The starting design is a 78-residue minibinder that rests its third and fourth helices, and the loop between them, against a bacterial transcriptional regulator of the MarR family.

Target sequence: MEIFNKLIDSSIAYLVGRTSRSIIKRLTKKFSQSGFDVSYEQWSILVHLYRKDGQTQQELSNIAVKDKAAITRLLNVLEKKNIVLRVPDRNDKRSKLVYLTNKAKEFKTELIAIVEELLEEAEQGISSEEINQCKTTLNKIFLNFEQLDQ

Starting binder: DENEETIKAFEEKIKNASEKDKKLLEKGLKLYKKYAEKASKDDDELYEFIKATRYQVTNDGAFNSDAAQYIVDYLEEQ

The binder's helices cover the target's strand residues Leu85, Val87, Pro88, Leu97 and Tyr99, and reach Arg90 in a neighbouring loop. The binder's own loop forms backbone hydrogen bonds with the target's Asn102 and Lys103. All the structures and binding effects we discuss are computed, not measured. Each trial makes replacements in the incumbent, the best binder so far.

## Trial 1: Positions 63 and 64

We begin with phenylalanine 63 to leucine and asparagine 64 to leucine. Phe63 bonds through its backbone to the target's Asn102, while Asn64 hydrogen-bonds to the target's Asp53 and Leu100 backbone and lies against Tyr99. Computed binding goes down sharply, and no reliable pose emerges. Leucine cannot make asparagine's side-chain hydrogen bonds, which may be part of the cost.

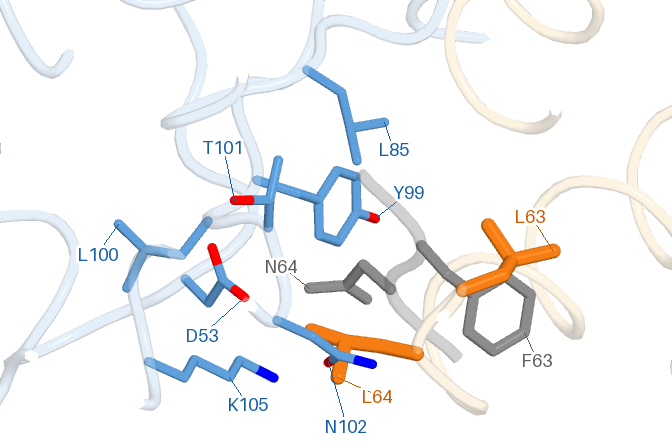
Leu63 and Leu64, overlaid on the earlier pose near the target's Asp53, Tyr99 and Asn102, with old side chains gray, new ones orange and target residues blue. Dashes in these pictures mark polar contacts in a single prediction; only those that persist from model to model count as bonds in the text.

## Trial 2: Both helices

Next come tyrosine 55 to aspartate, glutamine 56 to phenylalanine, aspartate 66 to tyrosine and aspartate 73 to leucine. Tyr55 hydrogen-bonds to the target's Glu79 backbone and Asn82, and both it and Gln56 rest on Leu85. The aspartates only graze the target. The variant scores far below the incumbent. Its placement is uncertain, but an aspartate near the target's Glu79 could be repelled.

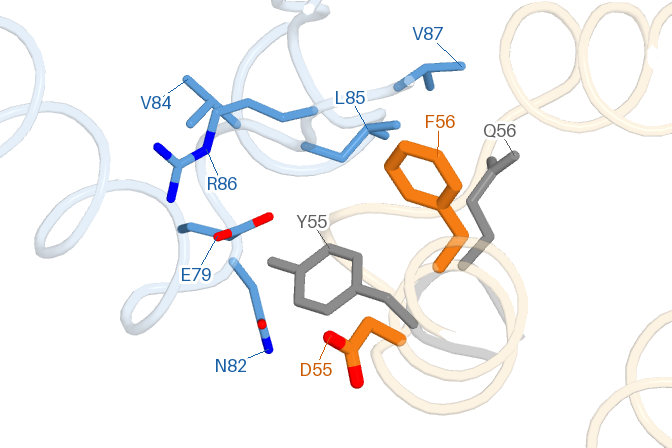
Asp55 and Phe56, overlaid on the earlier pose near the target's Glu79, Asn82 and Leu85.

## Trial 3: Positions 63 and 66

Now take phenylalanine 63 to arginine and aspartate 66 to leucine. Phe63 adjoins the target's Asn102, and Asp66 brushes its Tyr99. The pair is predicted to be strongly deleterious. Without a dependable pose, we can only suspect that losing the ring unsettles the binder's loop.

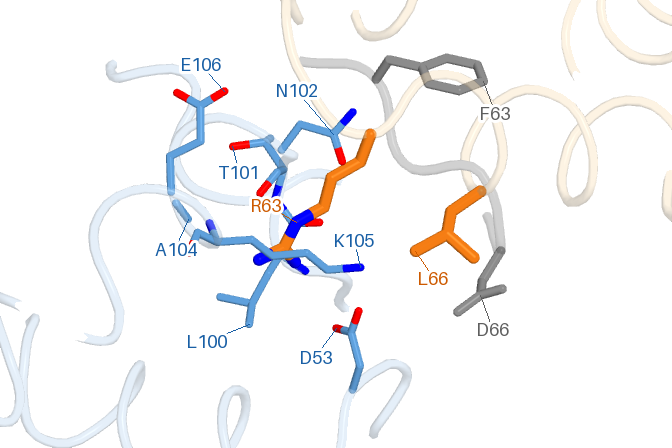
Arg63 and Leu66, overlaid on the earlier pose near the target's Asp53, Asn102 and Lys105.

## Trial 4: Across the interface

Here we have glutamate 48 to methionine, phenylalanine 49 to arginine, phenylalanine 63 to leucine and glutamate 77 to aspartate. The glutamates form salt bridges with the target's Lys96 and Arg90 respectively, Phe49 covers its Val87, Pro88 and Arg90, and Phe63 meets its Asn102. This set is expected to reduce affinity greatly and yields no trustworthy pose. Arg49 could be responsible, bringing positive charge to a nonpolar patch beside another arginine.

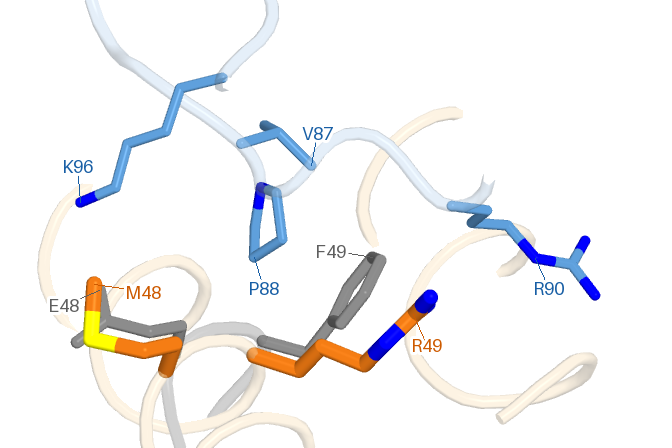
Arg49 and Met48, overlaid on the earlier pose near the target's Val87, Pro88, Arg90 and Lys96.

## Trial 5: The fourth helix

The replacements are aspartate 73 to glutamine and tyrosine 74 to tryptophan. Tyr74 leans on the target's Arg90, which Asp73 scarcely reaches. Together they are predicted to be neutral, and the incumbent stays. Trp74 keeps the contact, Gln73 makes no lasting one, and the binder's Tyr70 gains a hydrogen bond to the target's Pro88 backbone. Either aromatic ring seems to suit the arginine.

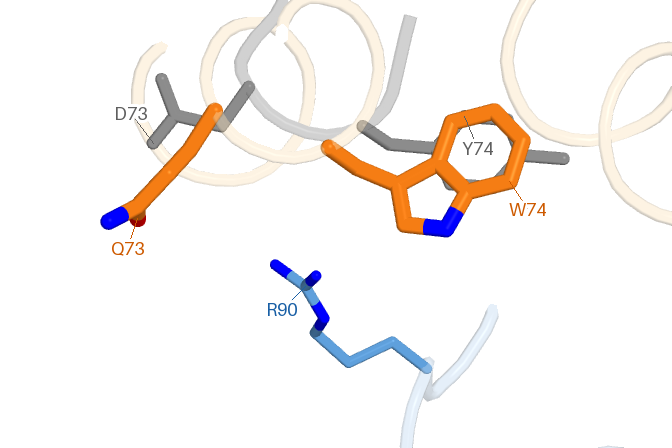
Trp74 and Gln73 with the target's Arg90.

## Trial 6: Positions 62 and 73

Consider alanine 62 to proline and aspartate 73 to methionine. Ala62 lightly touches the target's Leu85 and Thr101, and Asp73 its Arg90. The variant ranks much lower, with no convincing pose. Such faint contacts hardly explain that, though proline may distort a loop that binds through its backbone.

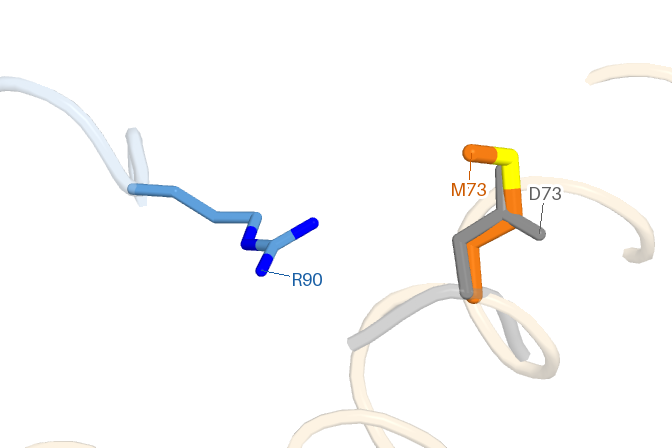
Met73, overlaid on the earlier pose near the target's Arg90.

## Trial 7: Four aromatic residues

This trial combines phenylalanine 49 to asparagine, tyrosine 55 to histidine, phenylalanine 63 to serine and tyrosine 74 to glutamine. The original residues contact, among others, the target's Val87, Glu79, Asn102 and Arg90, in that order. Computed binding drops steeply, and the pose is unresolved. Smaller, more polar side chains probably give up too much packing at once.

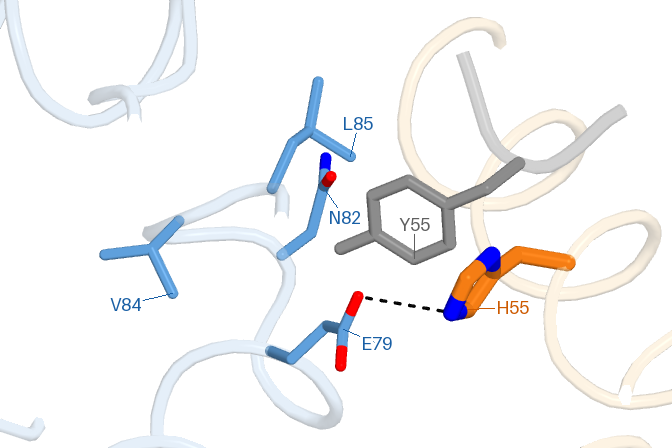
His55 with the target's Glu79, Asn82, Val84 and Leu85.

## Trial 8: Along the loop

We try asparagine 59 to serine, alanine 62 to methionine, phenylalanine 63 to tyrosine and asparagine 64 to phenylalanine. The first two positions skim the target, while the others hydrogen-bond to its Asn102, Asp53 and Leu100. The result scores well below the incumbent and cannot be placed with confidence. As in trial 1, losing the binder's polar Asn64 is a plausible cause.

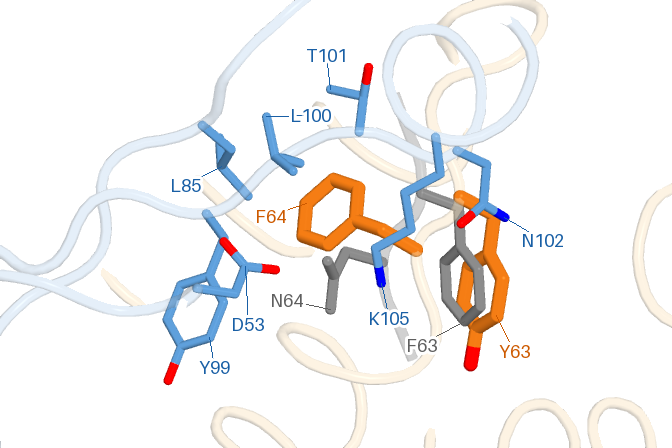
Phe64 and Tyr63 with the target's Asp53, Tyr99, Leu100 and Asn102.

## Trial 9: Positions 35, 56, 59 and 62

Now come tyrosine 35 to phenylalanine, glutamine 56 to leucine, asparagine 59 to glycine and alanine 62 to aspartate. Tyr35 has no consistent target contact, Gln56 rests on the target's Leu85, and the other two make glancing contacts. The combination is expected to reduce affinity. The pose is again doubtful, though Asp62 might sit poorly beside that leucine.

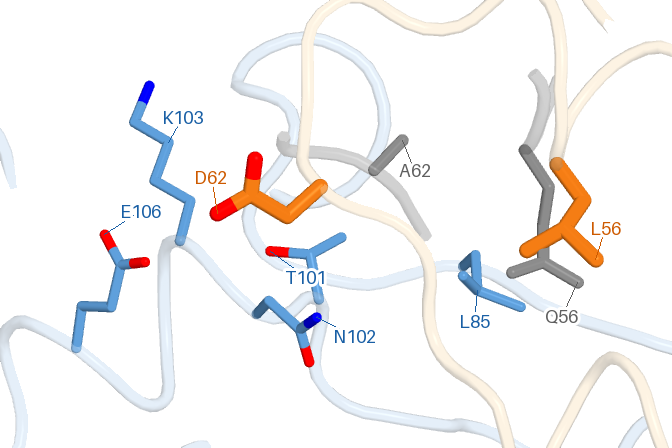
Asp62 and Leu56 with the target's Leu85, Thr101 and Asn102.

## Trial 10: The third helix and loop

The replacements are alanine 52 to valine, tyrosine 55 to arginine, glycine 61 to aspartate and phenylalanine 63 to tyrosine. Ala52 grazes the target's Arg86, Tyr55 bonds to its Glu79 and Asn82, and Gly61 and Phe63 make backbone bonds along its Asn102 and Lys103. Computed binding goes up, and this becomes the incumbent.

Arg55 preserves the tyrosine's hydrogen bonds and adds a salt bridge to the target's Glu79. Asp61 lies against the target's Lys103 and Tyr63 against its Asn102, both retaining backbone bonds, while Val52 remains peripheral. The binder loses Glu48's salt bridge and Ile71's contact with the target's Val87. Better charge matching probably helps, but the four replacements share the credit.

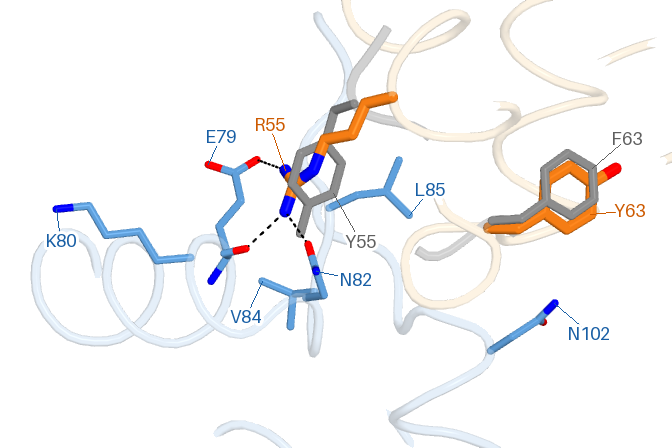
Arg55 and Tyr63 with the target's Glu79, Asn82 and Asn102.

## Trial 11: Positions 61 and 62

We make aspartate 61 to phenylalanine and alanine 62 to aspartate. Asp61 engages the target's Thr101 and Lys103, and Ala62 brushes its Asn82, Leu85 and Thr101. This variant ranks lower. Yet Phe61 retains the contacts, Asp62 packs against the target's Asn82, and extra backbone hydrogen bonds appear, so contacts alone don't explain it. Perhaps the negative charge is better placed at 61, beside the target's lysine.

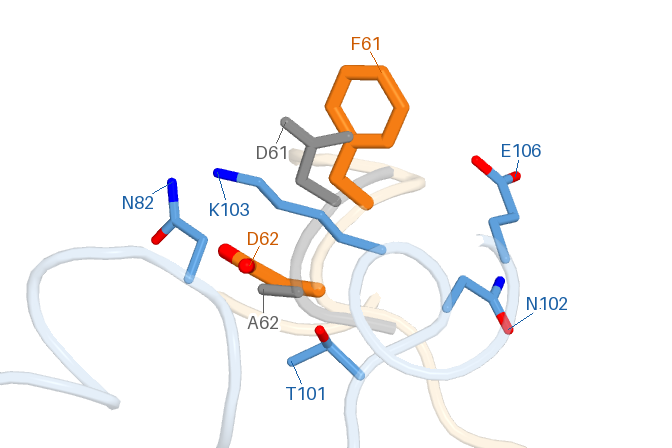
Phe61 and Asp62 with the target's Asn82, Thr101 and Lys103.

## Trial 12: Positions 53, 62, 63 and 70

Next are threonine 53 to leucine, alanine 62 to aspartate, tyrosine 63 to phenylalanine and tyrosine 70 to histidine. Thr53 makes no regular contact and Ala62 only light ones. Tyr63 meets the target's Asn102, and Tyr70 spans its Val87, Arg90 and Leu97. The set is predicted to be deleterious. His70 and the binder's Phe49 both let go of the target's Val87, and Phe63 keeps only a backbone bond. Thinner packing may outweigh a new salt bridge from the binder's Glu45 to the target's Lys93.

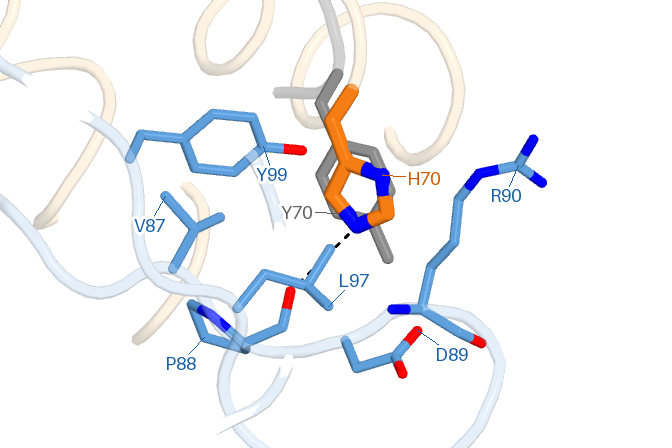
His70 with the target's Val87, Pro88, Arg90 and Leu97.

## Trial 13: Positions 55 and 67

Take arginine 55 to proline and alanine 67 to leucine. Arg55 holds the target's Glu79 and Asn82, while Ala67 sits on its Tyr99. Computed binding goes down. Leu67 reaches further, adding the target's Leu85 and Val87, but Pro55 gives up the salt bridge and hydrogen bonds. That loss, and proline's strain on a helix, likely dominate.

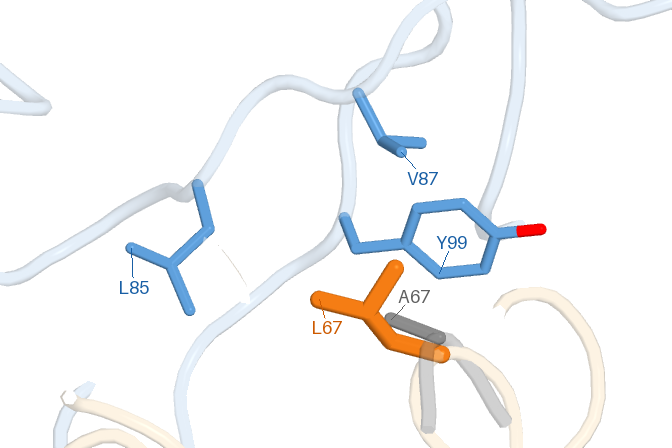
Leu67 with the target's Leu85, Val87 and Tyr99.

## Trial 14: Positions 56, 62, 70 and 73

Here we combine glutamine 56 to phenylalanine, alanine 62 to methionine, tyrosine 70 to glutamate and aspartate 73 to tryptophan. Gln56 contacts the target's Leu85, Tyr70 covers its Val87, Arg90 and Leu97, and the other two hardly touch. The variant scores below the incumbent. Phe56, Met62 and Trp73 all pack against the target, but Glu70 abandons its Val87 and Arg90. As in trial 12, the tyrosine seems hard to replace.

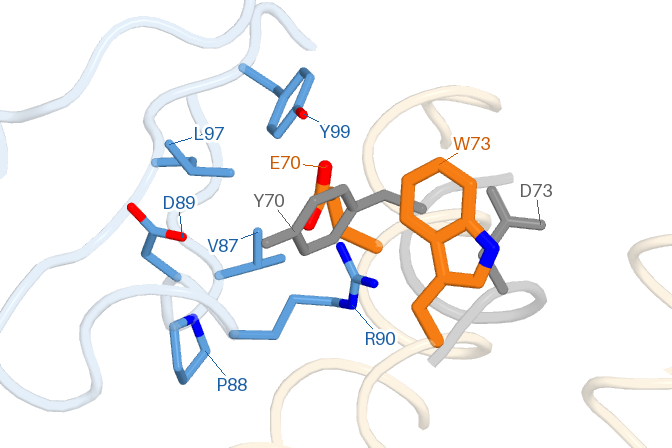
Glu70 and Trp73 with the target's Val87, Arg90, Leu97 and Tyr99.

## Trial 15: Positions 45 and 49

Now we try glutamate 45 to threonine and phenylalanine 49 to leucine. Glu45 skims the target's Asp89 and Arg90, and Phe49 lies on its Val87 and Pro88. The pair is expected to enhance affinity and is carried forward.

Thr45 touches only lightly, and Leu49 retains just the target's Pro88. Elsewhere, the binder's Ile71 regains the target's Val87, Tyr74 reaches its Pro88, and Tyr70 hydrogen-bonds to its Asp89. The smaller side chains may let the fourth helix settle closer.

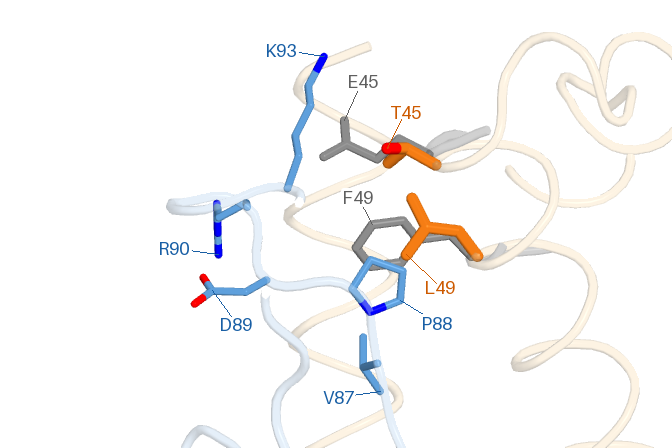
Leu49 and Thr45 with the target's Val87, Pro88 and Lys93.

## Trial 16: Positions 60 and 62

The replacements are aspartate 60 to glutamine and alanine 62 to valine. Asp60 just reaches the target's Asn102, and Ala62 its Asn82, Leu85 and Thr101. This design ranks higher and takes over as incumbent. Val62 now packs against all three, and the backbones of Gln60 and Tyr63 each gain a hydrogen bond to the target's Asn102. Valine plausibly fills space that alanine leaves open, although Gln60 may contribute too.

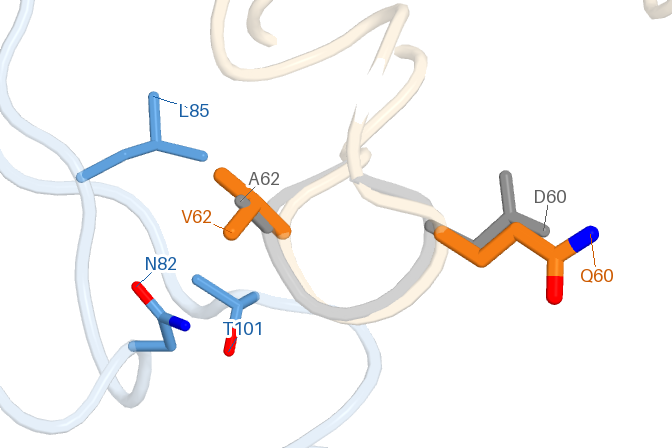
Val62 and Gln60 with the target's Asn82, Leu85 and Thr101.

## Trial 17: Positions 62 and 66

We make valine 62 to alanine and aspartate 66 to glutamate. Val62 nestles among the target's Asn82, Leu85 and Thr101, while Asp66 grazes its Tyr99. The variant is predicted to bind more weakly. Ala62 loosens the packing, Tyr63 loses a hydrogen bond, and Glu66, though resting on the target's Tyr99, approaches its negatively charged Asp53. Both lost packing and repulsion could matter.

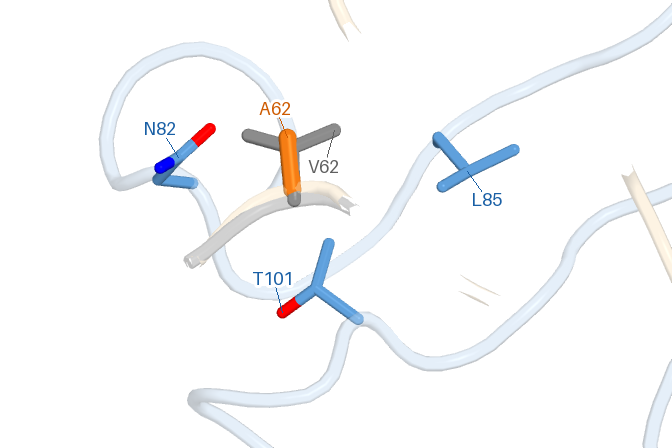
Ala62 with the target's Asn82, Leu85 and Thr101.

## What the target wants

The best design comes from trial 16 and carries the replacements of trials 10, 15 and 16. It ranks far higher than the start, with a confidently predicted interface.

Final binder: DENEETIKAFEEKIKNASEKDKKLLEKGLKLYKKYAEKASKDDDTLYELIKVTRRQVTNQDVYNSDAAQYIVDYLEEQ

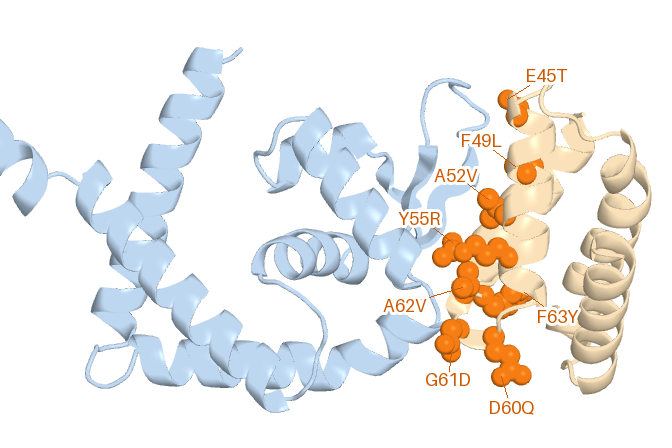
The final complex, with the target pale blue, the binder pale orange, and side chains that differ from the start as orange spheres.

Since replacements always come in groups, individual preferences remain inferences. In the binder's loop, the predictions favor a backbone that pairs with the target's Asn102 and Lys103, with glutamine at 60, aspartate at 61, a compact nonpolar valine at 62 and an aromatic ring at 63. Asn64 supplies polar bonds to the target's Asp53 and Leu100.

On the binder's helices, they favor arginine at 55 facing the target's Glu79, and leucine at 49 against its Pro88. The binder's Tyr70 and Ile71 cover the target's Val87, while an aromatic ring at 74 and glutamate at 77 meet its Arg90.

They disfavor proline at binder positions 55 or 62, aspartate at 55 or 62, nonpolar replacements for Asn64, histidine or glutamate at 70, and an acid at 66 that reaches toward the target's Asp53.